# Interface changes in a nanobody designed against a LuxR-type helix-turn-helix protein

The target is an HTH luxR-type domain-containing protein from Bacteroidota.

Target sequence: MYTGRYWVHLNMHHIPFSAPSVIVFNQRELMILNMIAEGLTNKEIGEKVFSSKRTVDSIRISMLRKSKSRNTAALIACSFRLGILT

Starting nanobody, numbered sequentially along the chain: QVQLQESGGGSVQPGGSLTLSCAASGYKVEDYNNGWFRQAPGKENEGVAAIMALRNIKTYADSVKGRFTISRDNAKDTVYLRMNSLKPEDTAIYYCASRDVTGDDDDETKYWGQGTQVTVSS

Folding the sequences together gives this model.
Amino acid sequence: MYTGRYWVHLNMHHIPFSAPSVIVFNQRELMILNMIAEGLTNKEIGEKVFSSKRTVDSIRISMLRKSKSRNTAALIACSFRLGILT
Amino acid sequence: QVQLQESGGGSVQPGGSLTLSCAASGYKVEDYNNGWFRQAPGKENEGVAAIMALRNIKTYADSVKGRFTISRDNAKDTVYLRMNSLKPEDTAIYYCASRDVTGDDDDETKYWGQGTQVTVSS
């Protein structure tokens, strides 16, 4: 059995940085979050970030999961409360 | 090359305090999202606290809110976790980690420290 640094390295590779209890958004998520807060549709966001409407929706769902938000309104409220949005 | 080195772990009685440090080399901590994770025996790893490059926004696990404080000193390239009111359930190996702000959650280029043991027992 491997122990110490090598085992820890292998084990940690499969853990998301925003693992289940802590909110961290990457730069792409933050950009999309701001556009959602400005009222842009998934289609409009997709055009600005060169992605499909479906891809934008998938990223939105990922942010909902990370923040434990029931819907987009809750995600936006949580984001303002945390200072992610201002 | 990026390296992270944790320190400050140890044994403490319930209700005690410890401060963990994570010294970074090979990058400026202010340009990264930084976090602390922990693993207790027989349990899955969990996120404890994170500090985002975006305006130093701090987020915490529900289990540690009000007791733990994450911070960083950009001049020393060091991230801290101040742990107050420690409980036996906080016993774990604590790891610091950092990730480029452009990286996805499951990006293999995340950087991890070796871990430091925190033990809270009577």

All structures and binding changes here are computational predictions, not experimental observations.

## R99I

After R99I, the binder likely binds tighter. In CDR3, Arg99 lies against the target's Phe17, whereas Ile99 meets Val24, a natural partner for a branched hydrocarbon.

The binder also repositions, so the benefit may be partly indirect. Its Asn33 gains a hydrogen bond to the target's Phe25 backbone, Ala50 reaches Val24, and Thr102 pairs backbones with Arg28. Meanwhile, Asn33 and Phe37 leave the target's Phe17, and Ile57 leaves Gly83. This mutant becomes the template.

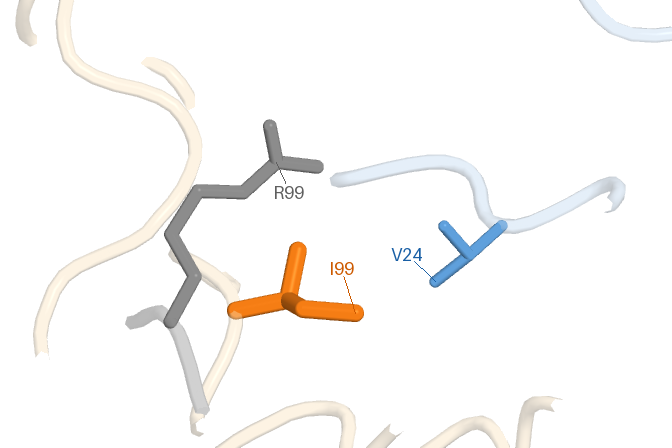
R99I beside target Val24, with the old binder overlaid on the new pose, the old side chain gray, the new one orange and the target blue. Each close-up shows one of several predicted models, with close polar atoms joined by dashes; the text follows the consensus of the predictions, so the two can differ.

## D105L

For the D105L variant, predicted binding deteriorates. The template's Asp105, in CDR3, has no stable partner, and leucine finds the target's Arg28 and Ile59.

However, the binder moves, giving up the Ala50 contact with target Val24, the Thr102 bond to Arg28 and a salt bridge from Glu108 to Lys66. These losses seem to outweigh the gains, which also include contacts with target Ile15 and Gly83. The template stays.

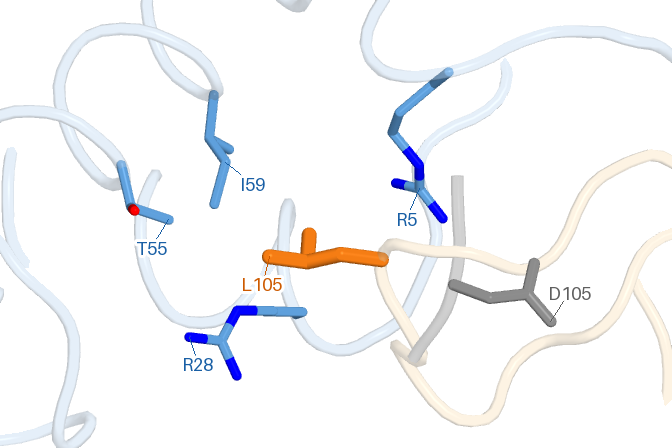
D105L with target Arg5, Arg28, Thr55 and Ile59.

## L54W/D105L/D106Y

Binding-wise, the L54W/D105L/D106Y variant is predicted to be improved. In CDR2, Trp54 keeps leucine's contacts with the target's Leu30 and Ile84 and adds a hydrogen bond to the Ile84 backbone. In CDR3, two unengaged aspartates give way to residues with partners: Leu105 rests on target Val24, while Tyr106 lies against Pro20 and hydrogen-bonds to the backbone of Ser21 and Val22.

The pose shifts, bringing binder Phe37 back to Phe17, Ile57 back to Gly83 and Glu44 to Ser18. Ile99 leaves Val24, and Met52 and Arg55 lose their links to Ile84. Leu105 has a different partner than it had alone, so context matters, and this comparison cannot divide the credit. All three changes enter the template.

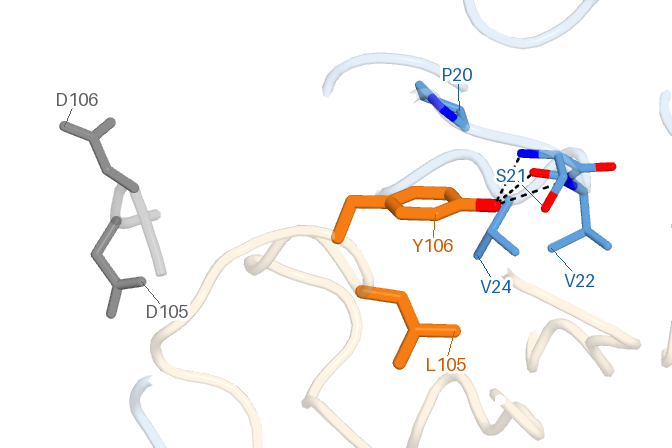
D106Y and D105L with target Pro20, Ser21, Val22 and Val24, the old binder overlaid on the new pose.

## I57V/T59G/T102S

When you put I57V/T59G/T102S into the binder, predicted affinity falls sharply. Each change shortens a side chain. In CDR2, Val57 still reaches the target's Ile84 but misses Gly83. Gly59 loses threonine's packing against target Ile23 and its hydrogen bond to that residue's backbone.

In CDR3, both Thr102 and Ser102 only graze the target around Gln27. The CDR2 losses therefore look like the likelier cause, though no change is isolated. The template is kept.

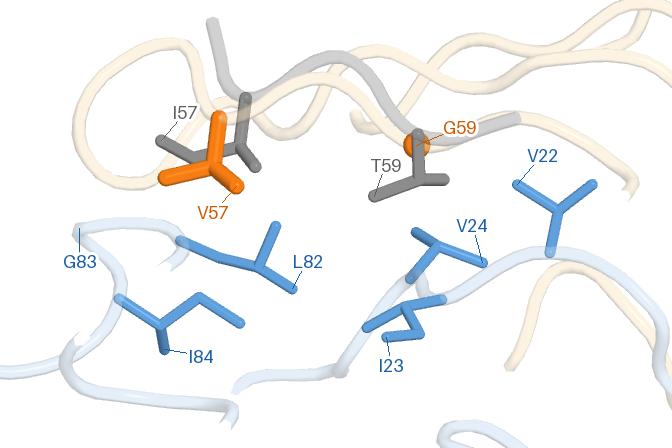
I57V and T59G among target Val22, Ile23, Val24, Leu82, Gly83 and Ile84.

## I57Y

After I57Y, the binder likely binds much more loosely. Ile57 normally sits against the target's Gly83 and Ile84, and with tyrosine the model cannot place the binder reliably. A long, rigid ring may not fit where the compact isoleucine does, but there is no dependable structure to confirm that. Ile57 stays.

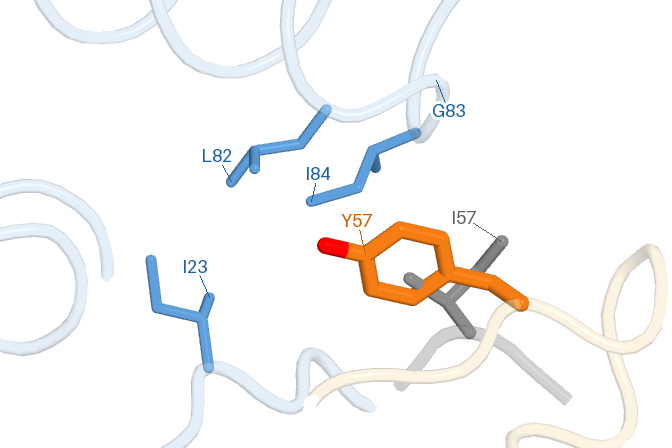
I57Y near target Ile23, Leu82, Gly83 and Ile84.

## V101A/Y106D/E108D

For the V101A/Y106D/E108D variant, binding probably deteriorates a great deal. All three positions are in CDR3. Ala101 keeps the backbone bond to the target's Gln27 but loses valine's packing there, and Asp108 drops glutamate's faint contact with His14.

In a shifted pose, Asp106 forms a salt bridge with target Arg65, while tyrosine's contacts with Pro20, Ser21 and Val22 disappear. One new charge pair apparently cannot cover the combined losses. None of these changes is kept.

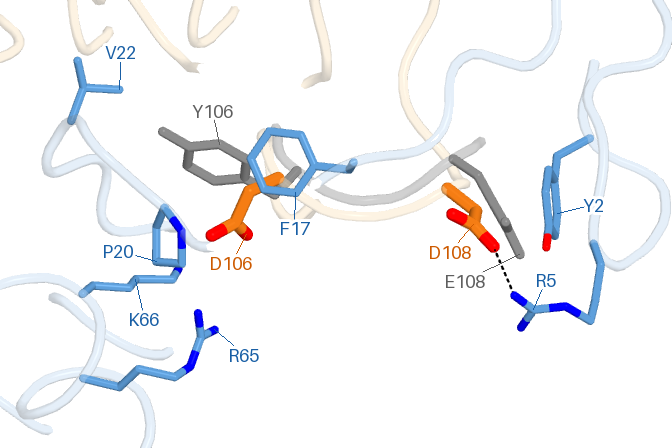
Y106D and E108D with target residues including Phe17, Pro20, Val22, Arg65 and Lys66.

## Y111R

Binding-wise, the Y111R variant is predicted to be severely impaired. Neither side chain at this CDR3 position holds a stable target contact, so local contacts do not explain the result.

The binder does move: Phe37 and Trp112 reach the target's Ile15, while Arg55 loses its bond to Gly83 and Leu105 leaves Val24. The added positive charge might disturb the loop or its placement. The template keeps Tyr111.

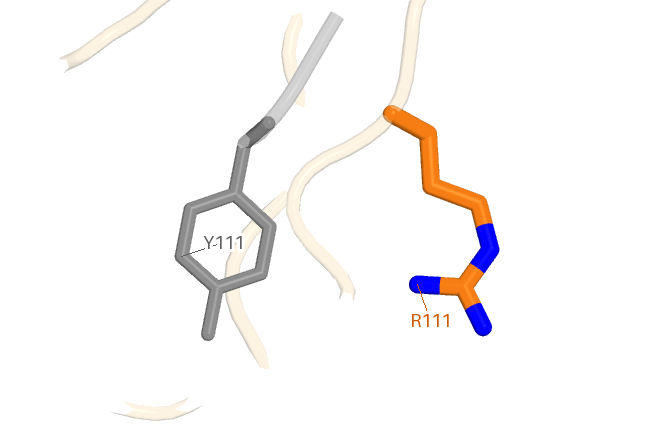
Y111R with the old binder overlaid on the new pose and no target residue near enough to draw.

## M52V/T59Y/Y106T

When you put M52V/T59Y/Y106T into the binder, expected affinity drops steeply. No reliable complex emerges, so only the old contacts can guide us. In CDR2, the flexible Met52 spans the target's Val24, Phe25 and Leu30, which valine may be too short to do. Tyr59 adds bulk where threonine fits against target Ile23, and Thr106 lacks the ring that covers Pro20. Any of these could be responsible, and the template stands.

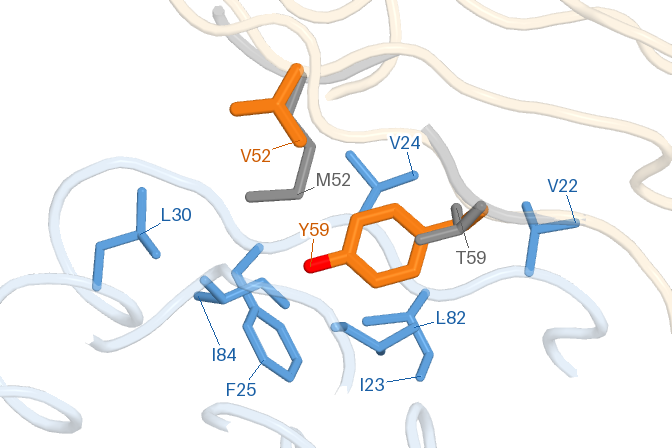
T59Y and M52V overlaid on the template's pose, near target Ile23, Val24, Phe25 and Leu30.

## R55Y/T59L/E108D

After R55Y/T59L/E108D, the binder likely binds far more loosely. Its placement is too uncertain to read new contacts. In the template, CDR2's Arg55 hydrogen-bonds to the target's Gly83 backbone, which tyrosine may be unable to match. Leu59 has no hydroxyl to offer the Ile23 backbone, while the replaced Glu108 only brushes His14. I would suspect the CDR2 changes, without being able to separate them. All are discarded.

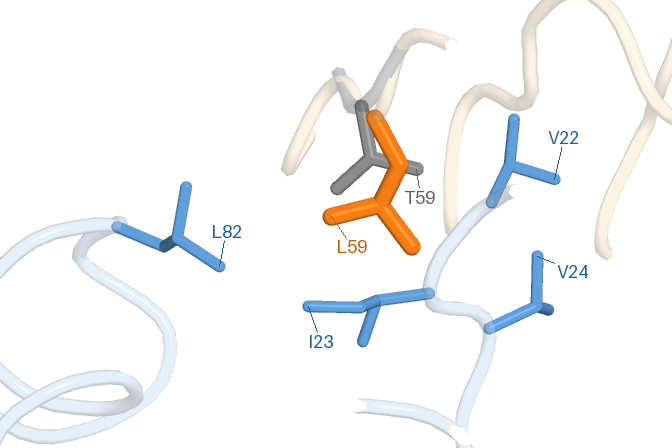
T59L overlaid on the template's pose, beside target Val22, Ile23, Val24 and Leu82.

## A50E/D104A/Y106F

For the A50E/D104A/Y106F variant, predicted binding deteriorates badly. The model settles on no trustworthy arrangement, but each change has a plausible cost. Glu50 puts a charge where CDR2's small alanine meets the target's hydrophobic Val24. Ala104 removes CDR3's salt bridge with target Lys66, although it also removes a like charge near Glu29. Phe106 keeps the ring but lacks the hydroxyl for bonding to the Ser21 and Val22 backbone. The template is retained.

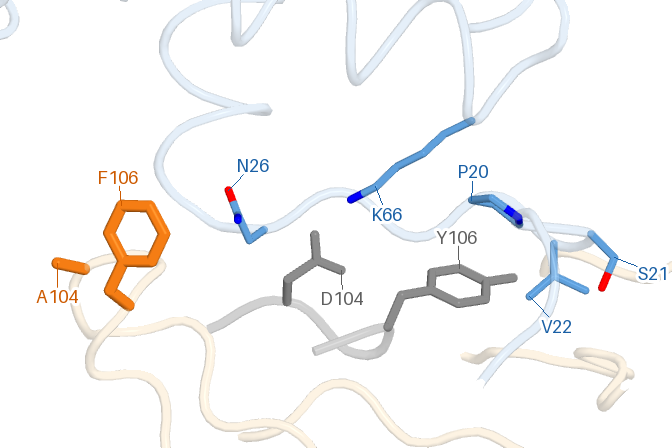
Y106F and D104A overlaid on the template's pose, with target Pro20, Ser21, Val22, Asn26 and Lys66.

## Y106D

Binding-wise, the Y106D variant is predicted to be heavily impaired. Asp106 finds no lasting partner to replace tyrosine's hold on the target's Pro20, Ser21 and Val22. The binder also loses the Asp104 salt bridge to Lys66 and the Asn45 contact with Phe17.

This single change shows that Tyr106 matters in the modelled interface, probably because it both packs and hydrogen-bonds. It may also steady the surrounding loop, and it stays.

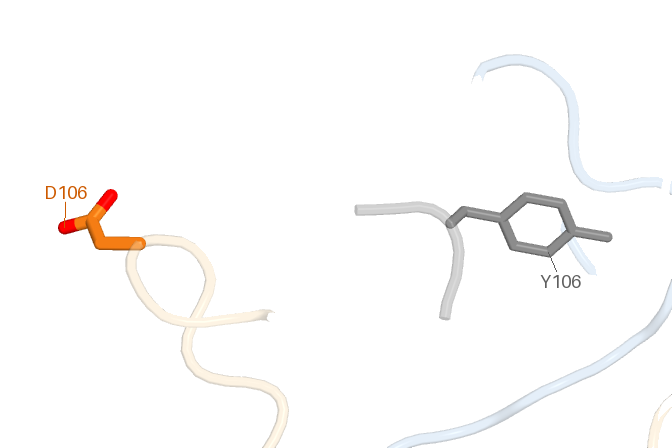
Y106D with the old binder overlaid on the new pose and no target residue within drawing range.

## N33F/T59F/E108A

When you put N33F/T59F/E108A into the binder, computed affinity falls a long way. The complex cannot be modelled with confidence. In the template, CDR1's Asn33 and CDR2's Thr59 each touch the target and bond to its backbone, at Val24 and Phe25 for the former and Ile23 for the latter. Phenylalanine adds bulk and has no polar group for those bonds. Ala108 gives up only a marginal contact with target His14. The individual costs are unknown, and the template stays.

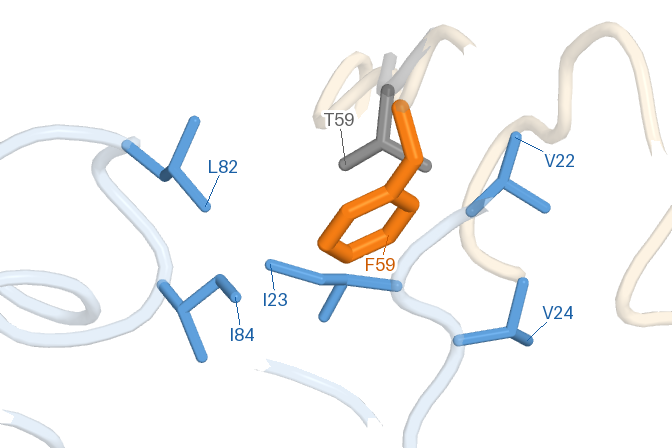
T59F overlaid on the template's pose, near target Val22, Ile23, Val24, Leu82 and Ile84.

## W54F

After W54F, the binder likely binds about as before. Phe54 still covers the target's Leu30 and Ile84 but cannot make tryptophan's backbone hydrogen bond, suggesting that packing matters more here. Elsewhere, binder Phe37, Asn45 and Lys110 leave Phe17, and Trp112 gains Ile15. With no clear advantage to switching, Trp54 remains.

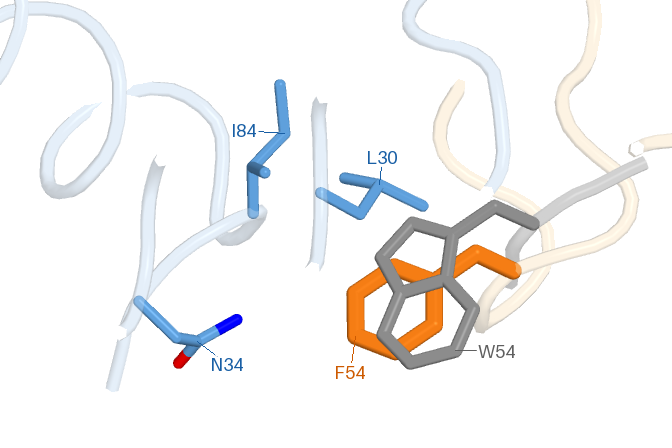
W54F beside target Leu30, Asn34 and Ile84.

## T109S

For the T109S variant, binding probably persists essentially unchanged. Neither residue at this CDR3 position engages the target consistently, so losing a methyl group seems to cost little. Framework Asn45 gains a backbone bond to target Pro16 without evident benefit. Thr109 is kept.

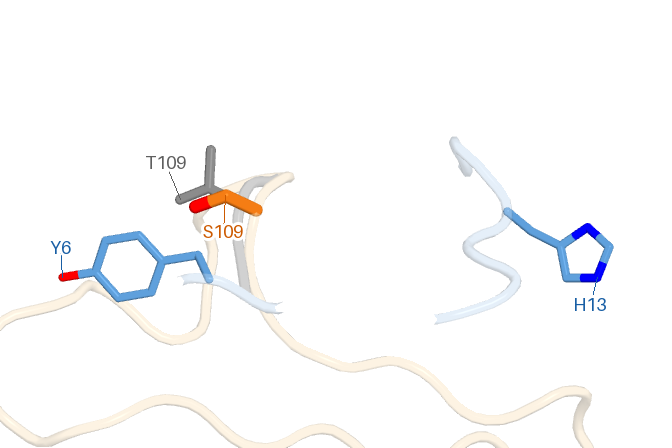
T109S with target Tyr6 and His13.

## Y111D

Binding-wise, the Y111D variant is predicted to be roughly unchanged. Where Tyr111 has no stable partner, aspartate just skims the target's His9, and binder Asn45 again bonds to the Pro16 backbone. The ring thus appears dispensable, which suggests that the Y111R penalty comes from arginine's own charge or shape. The template does not change.

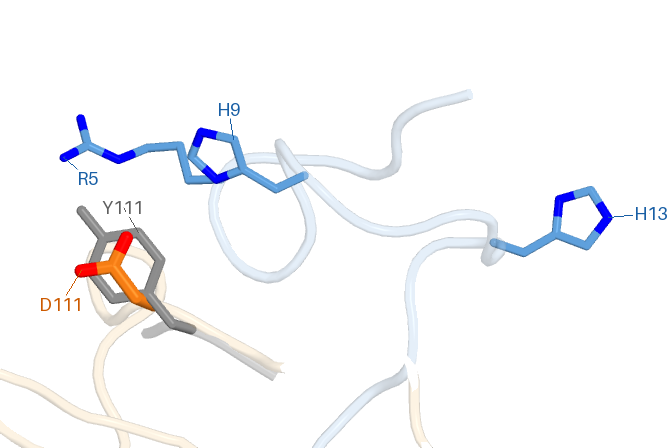
Y111D with target Arg5, His9 and His13.

## W54V/R55G/E108D

When you put W54V/R55G/E108D into the binder, predicted affinity falls. Val54 reaches the target's Leu30 but not Ile84, and Gly55 loses arginine's bond to the Gly83 backbone. Binder Met52 picks up Ile84, apparently without making up the difference, while Asp108 only grazes His13 and His14. A weaker CDR2 grip is a reasonable explanation, although the changes are not separated. This mutant is set aside.

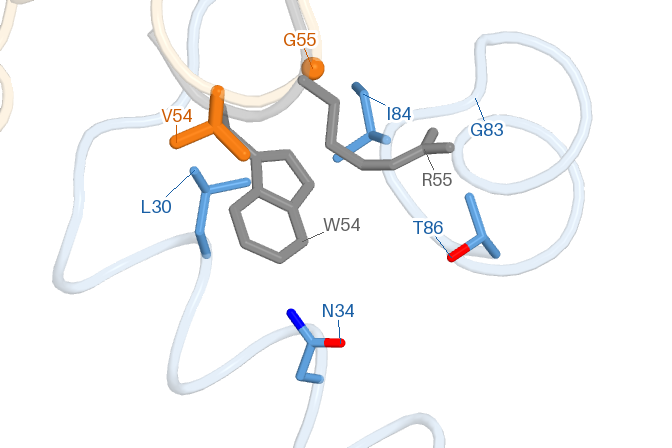
W54V and R55G with target Leu30, Asn34, Gly83, Ile84 and Thr86.

## The best design and what the target wants

The best design is L54W/R99I/D105L/D106Y. It is predicted to bind far better than the starting nanobody, with moderate confidence in the modelled interface.

Its sequence: QVQLQESGGGSVQPGGSLTLSCAASGYKVEDYNNGWFRQAPGKENEGVAAIMAWRNIKTYADSVKGRFTISRDNAKDTVYLRMNSLKPEDTAIYYCASIDVTGDLYDETKYWGQGTQVTVSS

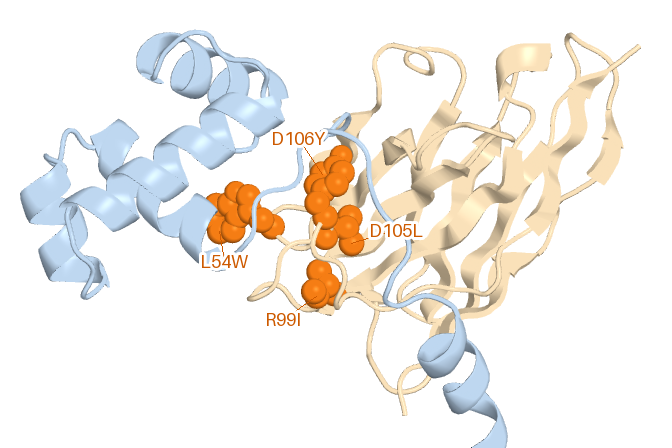
The whole complex, with the target pale blue, the binder pale orange and side chains that differ from the start as orange spheres.

The predictions favor a binder that combines hydrophobic packing with backbone hydrogen bonds along the target's Pro20 to Phe25 stretch. Binder Tyr106 has the clearest support. Small polar residues at binder positions 33 and 59 also appear to suit this stretch, though they are only changed in combinations. Ala50, Met52 and Leu105 supply nonpolar cover for target Val24, with Leu105 favored only alongside Trp54 and Tyr106. Isoleucine is preferred to arginine at 99, although it has no stable target contact in the best design.

Around the target's Leu30, Gly83 and Ile84, the models favor an aromatic residue at binder position 54, either tryptophan or phenylalanine, and isoleucine at 57. Arg55 adds a backbone bond there. Elsewhere, binder Val101 meets Gln27, Asp104 pairs with Lys66, and framework Phe37, Asn45 and Trp112 cover the target's Met12 to Ser18 region.

The single changes to avoid on these predictions are tyrosine at binder position 57, aspartate at 106 and arginine at 111. Combinations that replace Thr59 or shorten several contacting side chains also fare poorly, whereas serine at 109 and aspartate at 111 appear tolerated.